# Refining a Four-Helix Minibinder Against Bacterial Ribosomal Protein bS18

The target was bS18, a protein of the small subunit of the bacterial ribosome. Everything told here, structures and outcomes alike, was computed; nothing was measured in a laboratory.

Target, bS18: MTTSTTPPSTSAAPQKSRNQARRRLQDYFLQNKGVEIDFKNTELMRRFISPEGKILPGRRTGLSSKNQRKVTKAVKRARAIGLLPFTNHDA

The starting design was a minibinder of 92 residues, whose positions below are placed in four helices, numbered 1 to 4, and the loops around them.

Starting binder: SSAAADALIEKYGREIGVSASALRAFRALLLRHHIENFGLSEERAEEMFRLQLEMIRDAGPGPAAAREFFRQNVEILREYQPDFVAGFDIDQ

The predicted pose of the binder on its target:
């Protein structure tokens, strides 16, 4: 497990720490200031669900842990009120 | 599919305490939303309607809670589709 912890780059940082930094760079809400996580904004929430309506995991979304939790809550609220689809497997 | 939808409407109308006309309007709002905004097939949109009715039925400890949750569902969908919902009334 330790032999490949260093990517081809010269960095010796733990892979989890680097992935967190990459999420900040990819985090939609850090890159788009002024956009709020709102369950009624279905076009925004669509960015974080699969075509089948499944909530994408954080590695796919690139969101920070805080923003991933907020998006997850917003998507679940939108599903509960009928704004977003969910898969038959989620029911 | 139309017959299956009618059966669901009759079943859940009794369980939730909501008129068939209100459920037909809700179905129309929900199907249009999912098909037009998410590109779901008609079959998938009908499945979403069935699942949403189950969620509404199970929203609280009894029919009054389910009816209030249904009302909230309708209100939000109507705000998203203001051109569609003339004459909708769930208290019938």
């Amino acid at each position: 497990m330790t032999t490949s912890t260093t990517p081809p780059s010269t960095s010796a940082a733990p892979q989890k720490s680097r992935n967190q930094a990459r999420r900040r760079l990819q985090d939609y809400f850090l890159q788009n200031k002024g956009v709020e996580i709102d369950f009624k904004n279905t076009e925004l929430m669509r960015r974080f669900i699969s075509p089948e309506g499944k909530i994408l995991p954080g590695r796919r979304t690139g969101l920070s842990s805080k923003n991933q939790r907020k998006v997850t809550k917003a998507v679940k609220r939108a599903r509960a009120i009928g704004l977003l689809p969910f898969t038959n497997h989620d029911a | 599919s139309s017959a299956a939808a009618d059966a669901l409407i009759e079943k859940y109308g009794r369980e939730i305490g909501v008129s068939a006309s209100a459920l037909r309007a809700f179905r129309a709002l929900l199907l249009r939303h999912h098909i037009e905004n998410f590109g779901l097939s008609e079959e998938r949109a009908e499945e979403m309607f069935r699942l949403q009715l189950e969620m509404i039925r199970d929203a609280g400890p009894g029919p009054a809670a389910a009816r209030e949750f249904f009302r909230q569902n309708v209100e939000i969908l109507r705000e998203y589709q203001p051109d569609f919902v003339a004459g909708f009334d769930i208290d019938q």

How this binder sat on bS18 could not be said: the model did not settle on a trustworthy placement, so no contact could be assigned to any of its residues. It was the first incumbent. At each step one or more swaps were made in the incumbent, and the result replaced it only if predicted to bind better.

## R44F

With R44F, in binder helix 3, the binder was predicted to bind the target about as before, and the incumbent stayed. The swap traded a long, positively charged side chain for a flat aromatic one. Neither version was placed reliably on the target, so there were no contacts from which to explain the result.

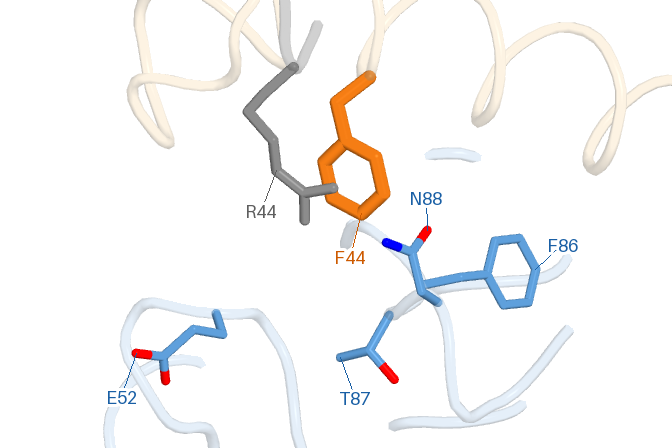
Close-up of R44F, with the old side chain in gray, the new one in orange and target residues E52, F86, T87 and N88 in blue. Each close-up shows one of several predicted models, with close polar atoms joined by dashes; a bond that most other predictions lack is treated as absent in the text.

## M48E

The M48E variant, also changed in helix 3, showed far better predicted binding to the target and became the incumbent. M48 had no dependable placement. E48 was modelled against the target's P85 and F86, with its side chain hydrogen-bonded to the backbone of F86 and T87. A likely reason is that glutamate brought a negative charge and hydrogen-bonding ability that methionine lacks.

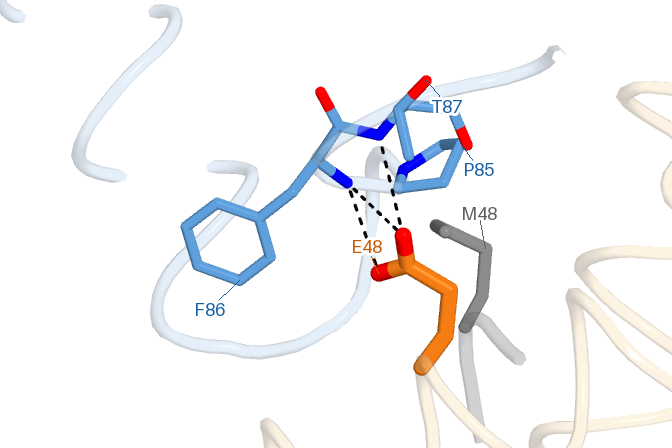
Close-up of M48E with target residues P85, F86 and T87.

## E15R, Q52R and Y80F

The predicted interaction between the target and the variant carrying E15R, Q52R and Y80F suffered, and the incumbent was kept. E15, in helix 1, had no lasting contact before or after. In helix 3, R52 kept the side-chain hydrogen bond of Q52 to the backbone of the target's R79 and added contact with F86. In helix 4, F80 kept Y80's contact with K40 and gained T42 and L83. Elsewhere, contacts were both won and lost, and the tally does not explain the decline.

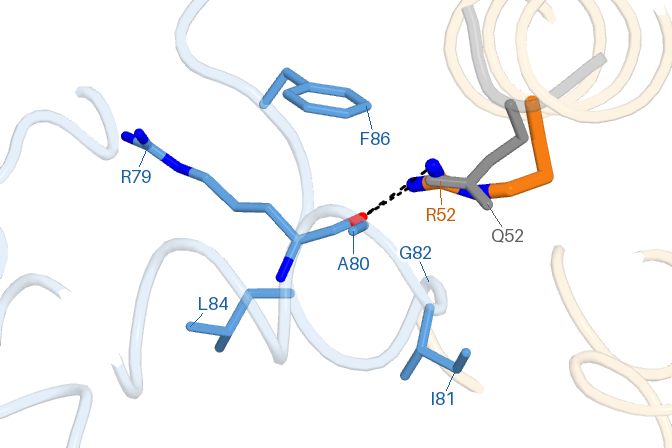
Close-up of Q52R with target residues R79, A80, I81, G82, L84 and F86.

## S19P, L40I and Q52R

Predicted binding was examined next for S19P, L40I and Q52R together, and the result was a large loss relative to the incumbent, which stayed in place. S19, in a loop, touched nothing steadily in either form. L40, in the loop before helix 3, had rested on the target's P85 and N88; I40 kept only N88. R52 again held the backbone of R79 and now lay against G82. The lost P85 contact may have contributed, but the swaps were not separated.

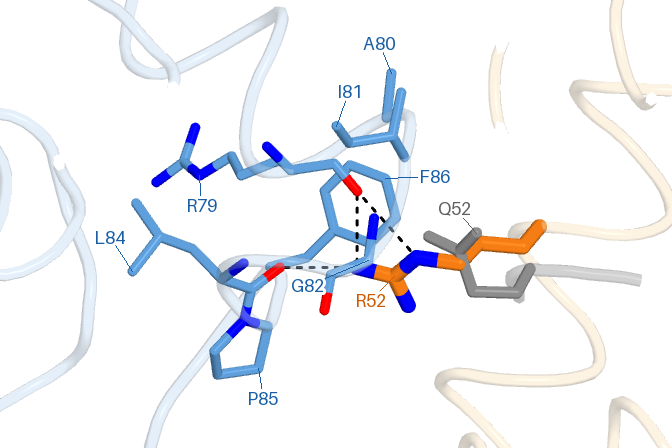
Close-up of Q52R with target residues R79, A80, I81, G82, L84, P85 and F86.

## Q52R, F88Y and D91N

With Q52R, F88Y and D91N, the binder was expected to bind the target far less avidly, so the incumbent remained. F88 and D91, near the end of the chain, had no lasting target contact before or after. R52 looked well engaged, hydrogen-bonding to the backbone of R79 and L84 and touching G82 and F86. Extra contacts at one residue evidently did not guarantee a better prediction, and these offer no explanation for the drop.

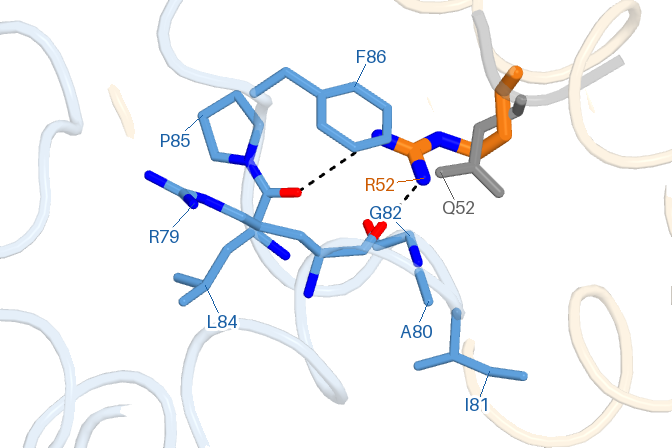
Close-up of Q52R, here made alongside F88Y and D91N, with target residues R79, A80, I81, G82, L84, P85 and F86.

## N37K, N73A and Y80F

The variant with N37K, N73A and Y80F showed improved predicted binding to the target, and all three swaps were carried forward. In helix 2, K37 kept N37's hydrogen bond to R46, which the binder's backbone makes. In helix 4, A73 still touched I81, while F80 kept K40 and added L83. Nearby, F69 came to rest on A80 and I81, and R44 on H89. Greater nonpolar contact in helix 4 may have helped, though credit cannot be divided among the three.

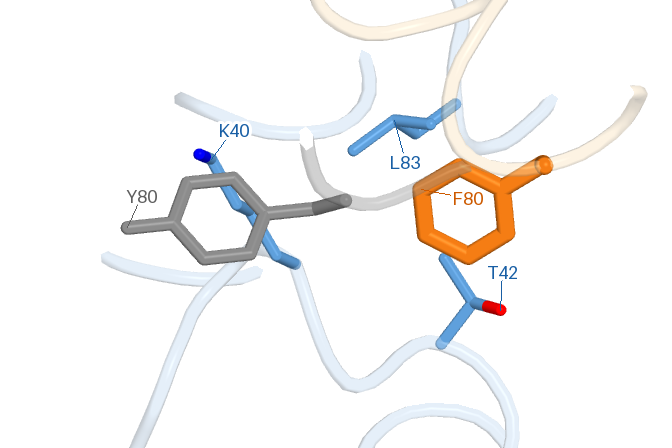
Close-up of Y80F with target residues K40, T42 and L83, the old binder laid onto the new pose.

## R14E, L40M and E48L

The predicted interaction between the target and the R14E, L40M and E48L variant suffered badly, and the incumbent held. R14, in helix 1, had no steady contact in either form. M40 kept P85 but lost N88. L48 still lay against P85 and F86, yet gave up both hydrogen bonds to the target's backbone. Leucine has neither the charge nor the polarity of glutamate, a plausible part of the loss.

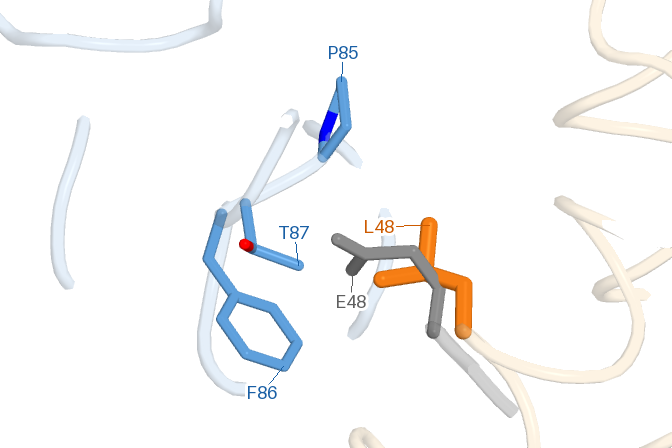
Close-up of E48L with target residues P85, F86 and T87.

## H34T, L40S and Q52F

Predicted binding of the H34T, L40S and Q52F variant came out far below that of the incumbent, which was retained. In the incumbent, H34 in helix 2 hydrogen-bonded through its side chain to the backbone of G82 and rested on P85; L40 touched P85 and N88; and Q52 hydrogen-bonded to the backbone of A80 and G82. The variant could not be placed with confidence. F52 cannot hydrogen-bond through its side chain, which may have mattered, but the three effects are inseparable.

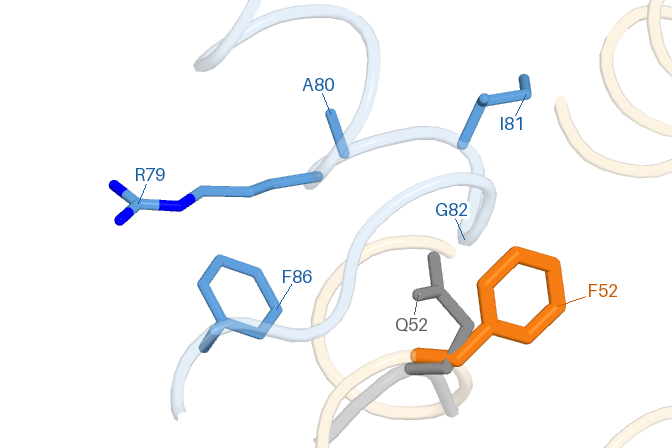
Close-up of Q52F with target residues R79, A80, I81, G82 and F86, the variant laid onto the earlier design's pose.

## F38L

With F38L alone, in helix 2, the binder was predicted to bind the target less avidly, and the incumbent stayed. F38 had lain firmly against the target's R46, L84 and P85. L38 made only marginal contact with those residues and L83, and neighbouring contacts from H34, K37 and R44 also vanished. The smaller, nonaromatic side chain probably filled this site less well.

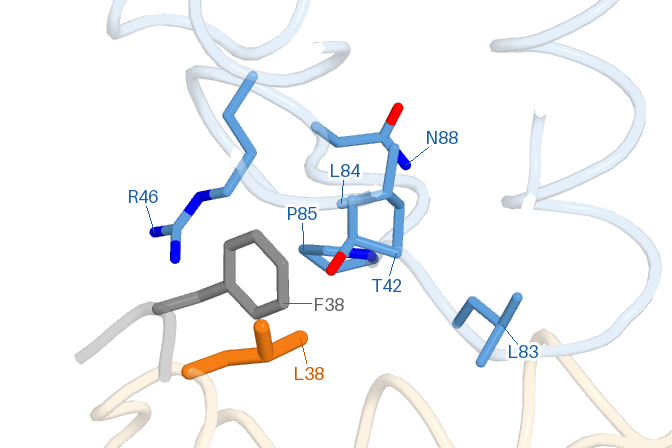
Close-up of F38L with target residues T42, R46, L83, L84, P85 and N88.

## Q52M, I76A and L77G

The Q52M, I76A and L77G variant showed far weaker predicted binding to the target, leaving the incumbent unchanged. M52 touched A80 and I81 but lost Q52's backbone hydrogen bonds. In helix 4, I76 had covered F39, K40, I81 and L83, and L77 had rested on L83; A76 and G77 left only traces of this. The whole pose shifted as well. Cutting back two nonpolar side chains probably weakened the helix's hold, although Q52M may share the blame.

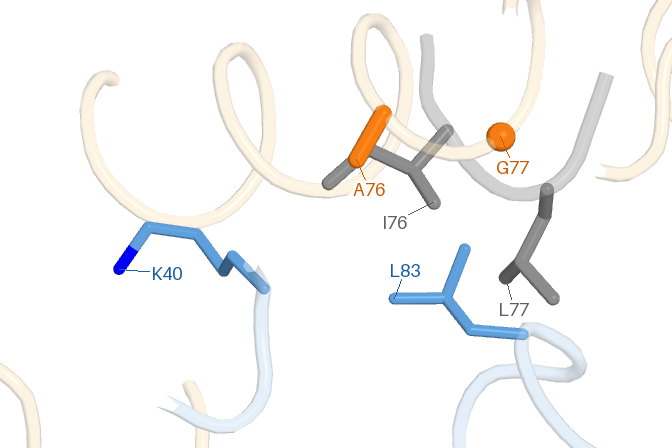
Close-up of I76A and L77G with target residues K40 and L83, the old binder laid onto the new pose.

## S41L, F69Y and F80M

The predicted interaction between the target and the S41L, F69Y and F80M variant suffered heavily, and the incumbent was kept. S41, in the loop before helix 3, had hydrogen-bonded to the target's D90. In helix 4, F69 had covered A80 and I81, and F80 had covered K40 and L83. None of the replacements could be placed reliably. Leucine's side chain cannot hydrogen-bond to D90 as serine's can, one possible cause among three.

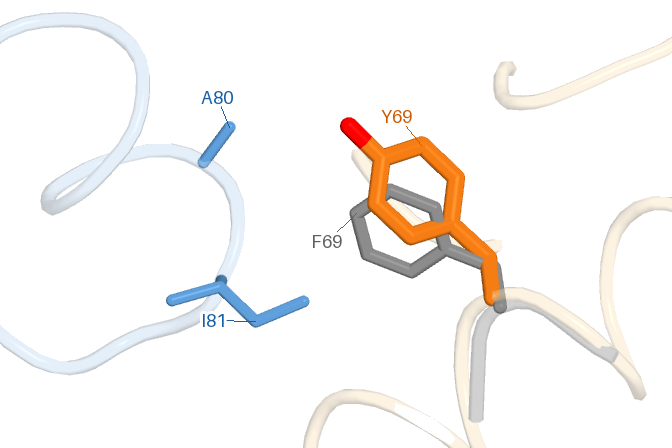
Close-up of F69Y with target residues A80 and I81, the variant laid onto the earlier design's pose.

## L30N

Predicted binding was then tested for L30N alone, in helix 2, and the result was a large loss relative to the incumbent, which remained. L30 had rested on the target's G82; N30 had no lasting contact. The neighbours rearranged too: H33 moved from L83 to the backbone of G82, where H34 lost its hydrogen bond. A polar side chain probably suits this nonpolar contact poorly.

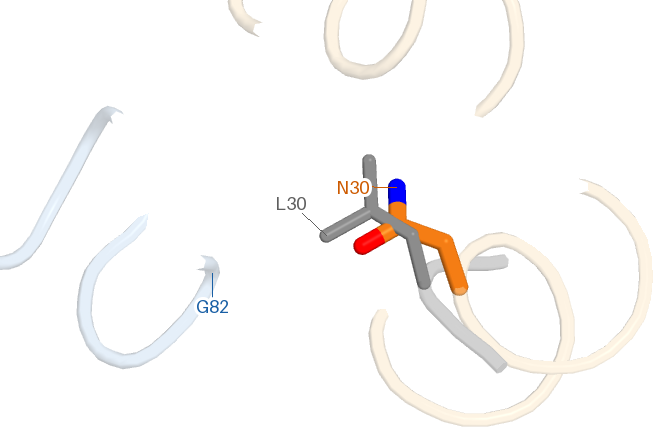
Close-up of L30N with target residue G82, the old binder laid onto the new pose.

## H34D, E48L and Q72Y

With H34D, E48L and Q72Y, the binder was predicted to bind the target far less avidly, and the incumbent was retained. H34 had engaged G82 and P85, and E48 had engaged P85, F86 and T87, while Q72 in helix 4 had no steady contact. The variant lacked a dependable pose. L48 again removed the negative charge at position 48, which may have contributed, but the combination isolates nothing.

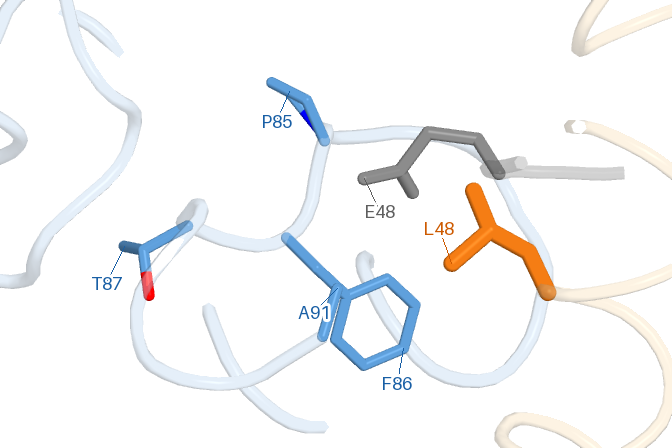
Close-up of E48L with target residues P85, F86, T87 and A91.

## K37N, E48M and F69Y

The K37N, E48M and F69Y variant showed much reduced predicted binding to the target, and the incumbent stayed. N37 preserved the backbone hydrogen bond to R46. M48 kept P85 and F86 but lost the hydrogen bonds to the backbone of F86 and T87. Y69 gained one to the backbone of A80 while losing I81. The missing charge and hydrogen bonds at position 48 are a reasonable suspect, not a proven one.

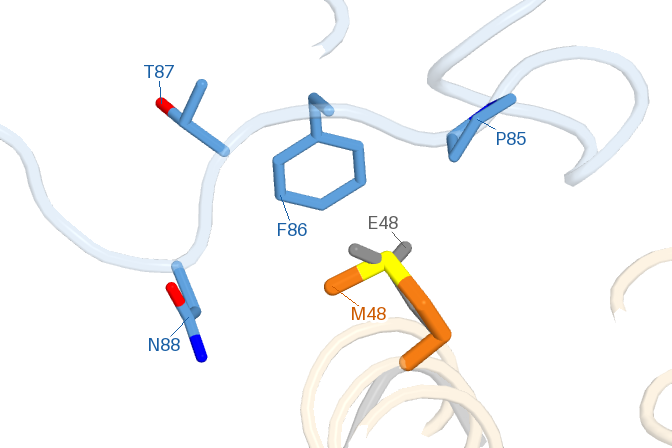
Close-up of E48M with target residues P85, F86, T87 and N88.

## H34Y, L40S and L51F

The predicted interaction between the target and the H34Y, L40S and L51F variant suffered severely, so the incumbent held. H34 and L40 had both touched P85, with H34 also bound to the backbone of G82 and L40 resting on N88. L51, in helix 3, had lain against F86. No replacement was placed with confidence. The small, polar S40 offers less nonpolar surface than leucine, which may be part of the cause.

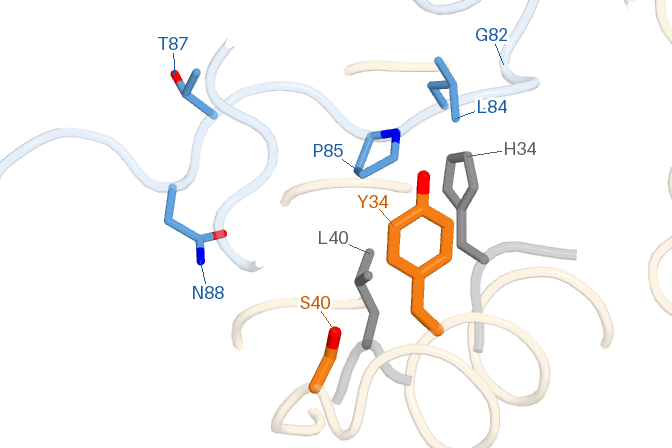
Close-up of H34Y and L40S with target residues G82, L84, P85, T87 and N88.

## E48Y

Predicted binding with E48Y alone fell far short of the incumbent, which was kept. The contacts themselves barely explain this: Y48 still touched P85 and F86 and still hydrogen-bonded to the backbone of F86 and T87. The one listed loss was R44's contact with H89. Tyrosine is bulkier than glutamate and lacks its negative charge, so charge may matter here beyond the hydrogen bonds.

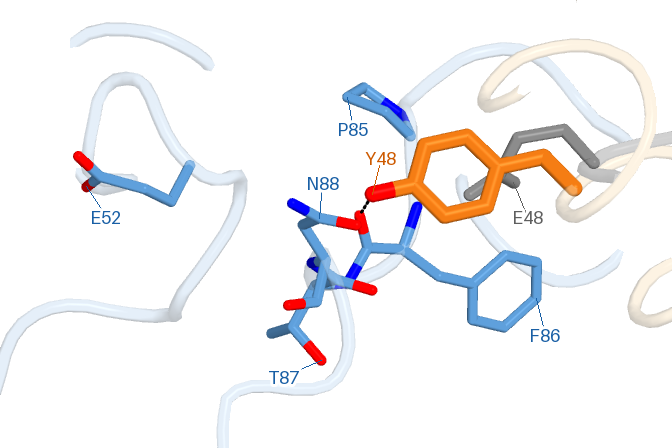
Close-up of E48Y with target residues E52, P85, F86, T87 and N88.

## E48A, L77A and F80Y

With E48A, L77A and F80Y, the binder was expected to bind the target far less avidly, and the incumbent remained. A48 kept only a faint contact with F86. A77 exchanged L83 for I81, and Y80 retained K40 but lost L83. The pose shifted, rearranging contacts elsewhere. Alanine removed both the charge and the reach of E48, a probable contributor within a mixed result.

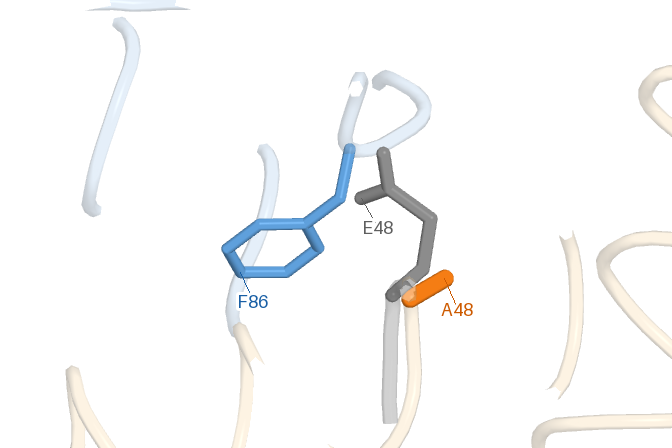
Close-up of E48A with target residue F86, the old binder laid onto the new pose.

## K37R, F38W and F69E

The K37R, F38W and F69E variant showed reduced predicted binding to the target, and the incumbent was not replaced. R37 preserved the backbone hydrogen bond to R46. W38 kept all of F38's contacts and added a side-chain hydrogen bond to the backbone of L83. E69, however, only grazed A80 and I81. A charged side chain probably suits that nonpolar contact less well than phenylalanine, though the swaps were not tested apart.

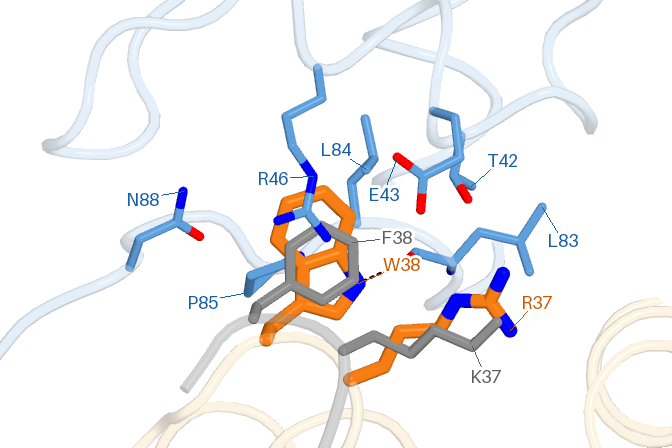
Close-up of F38W and K37R with target residues T42, E43, R46, L83, L84, P85 and N88.

## The final design

The overall best was the design carrying M48E, N37K, N73A and Y80F, predicted to bind far better than the start and modelled with a confident interface.

Final binder: SSAAADALIEKYGREIGVSASALRAFRALLLRHHIEKFGLSEERAEEEFRLQLEMIRDAGPGPAAAREFFRQAVEILREFQPDFVAGFDIDQ

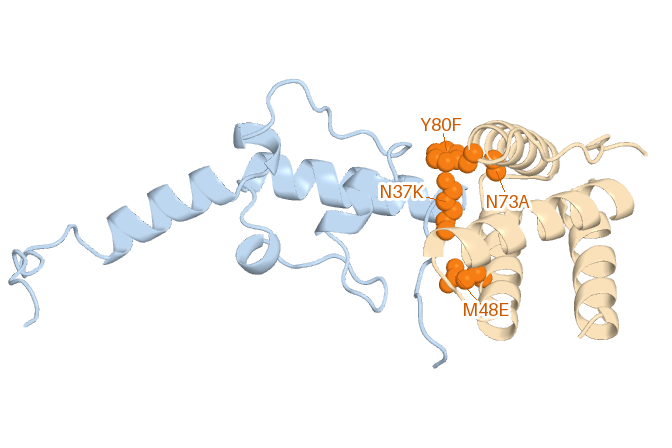
The whole final complex, with the target in pale blue, the binder in pale orange and the side chains that differ from the start as orange spheres.

## What this target wants from a binder

The predictions favor a binder that covers the target's stretch from R79 to D90 and also reaches F39, K40 and R46. Position 48 carries the clearest lesson. Glutamate there brought a large predicted gain by itself, and tyrosine by itself a large loss. Leucine, methionine and alanine also appeared only in much weaker variants, though always in company. A negatively charged side chain facing P85, F86 and T87 is therefore favored, and uncharged substitutes are best avoided.

In helix 2, the predictions favor leucine at 30, where asparagine alone was very costly, and phenylalanine at 38, where leucine alone did worse. Tryptophan at 38 kept the contacts but was tried only within a weaker combination. H34 joins G82 and P85; threonine, aspartate and tyrosine all failed to improve the prediction there, again in company.

Helix 4 presents a largely nonpolar face to K40, A80, I81 and L83 through F69, A73, I76, L77 and F80. Trimming I76 and L77, or placing tyrosine or glutamate at 69, accompanied losses. Phenylalanine at 80 belonged to one weaker combination and one better one, so its own value remains open. E79 adds a modelled salt bridge to K40, which was never tested by a swap.

Between these helices, L40 rests on P85 and N88, S41 hydrogen-bonds to D90, and Q52 reaches the backbone of A80 and G82. Arginine, phenylalanine and methionine at 52 all came in weaker variants, even where arginine made additional contacts. Keeping glutamine is the cautious choice, but no swap at 40, 41 or 52 was tested alone. The broader advice is to preserve the charge at 48 and the nonpolar surfaces of helices 2 and 4, and not to take a longer list of contacts as a promise of stronger predicted binding.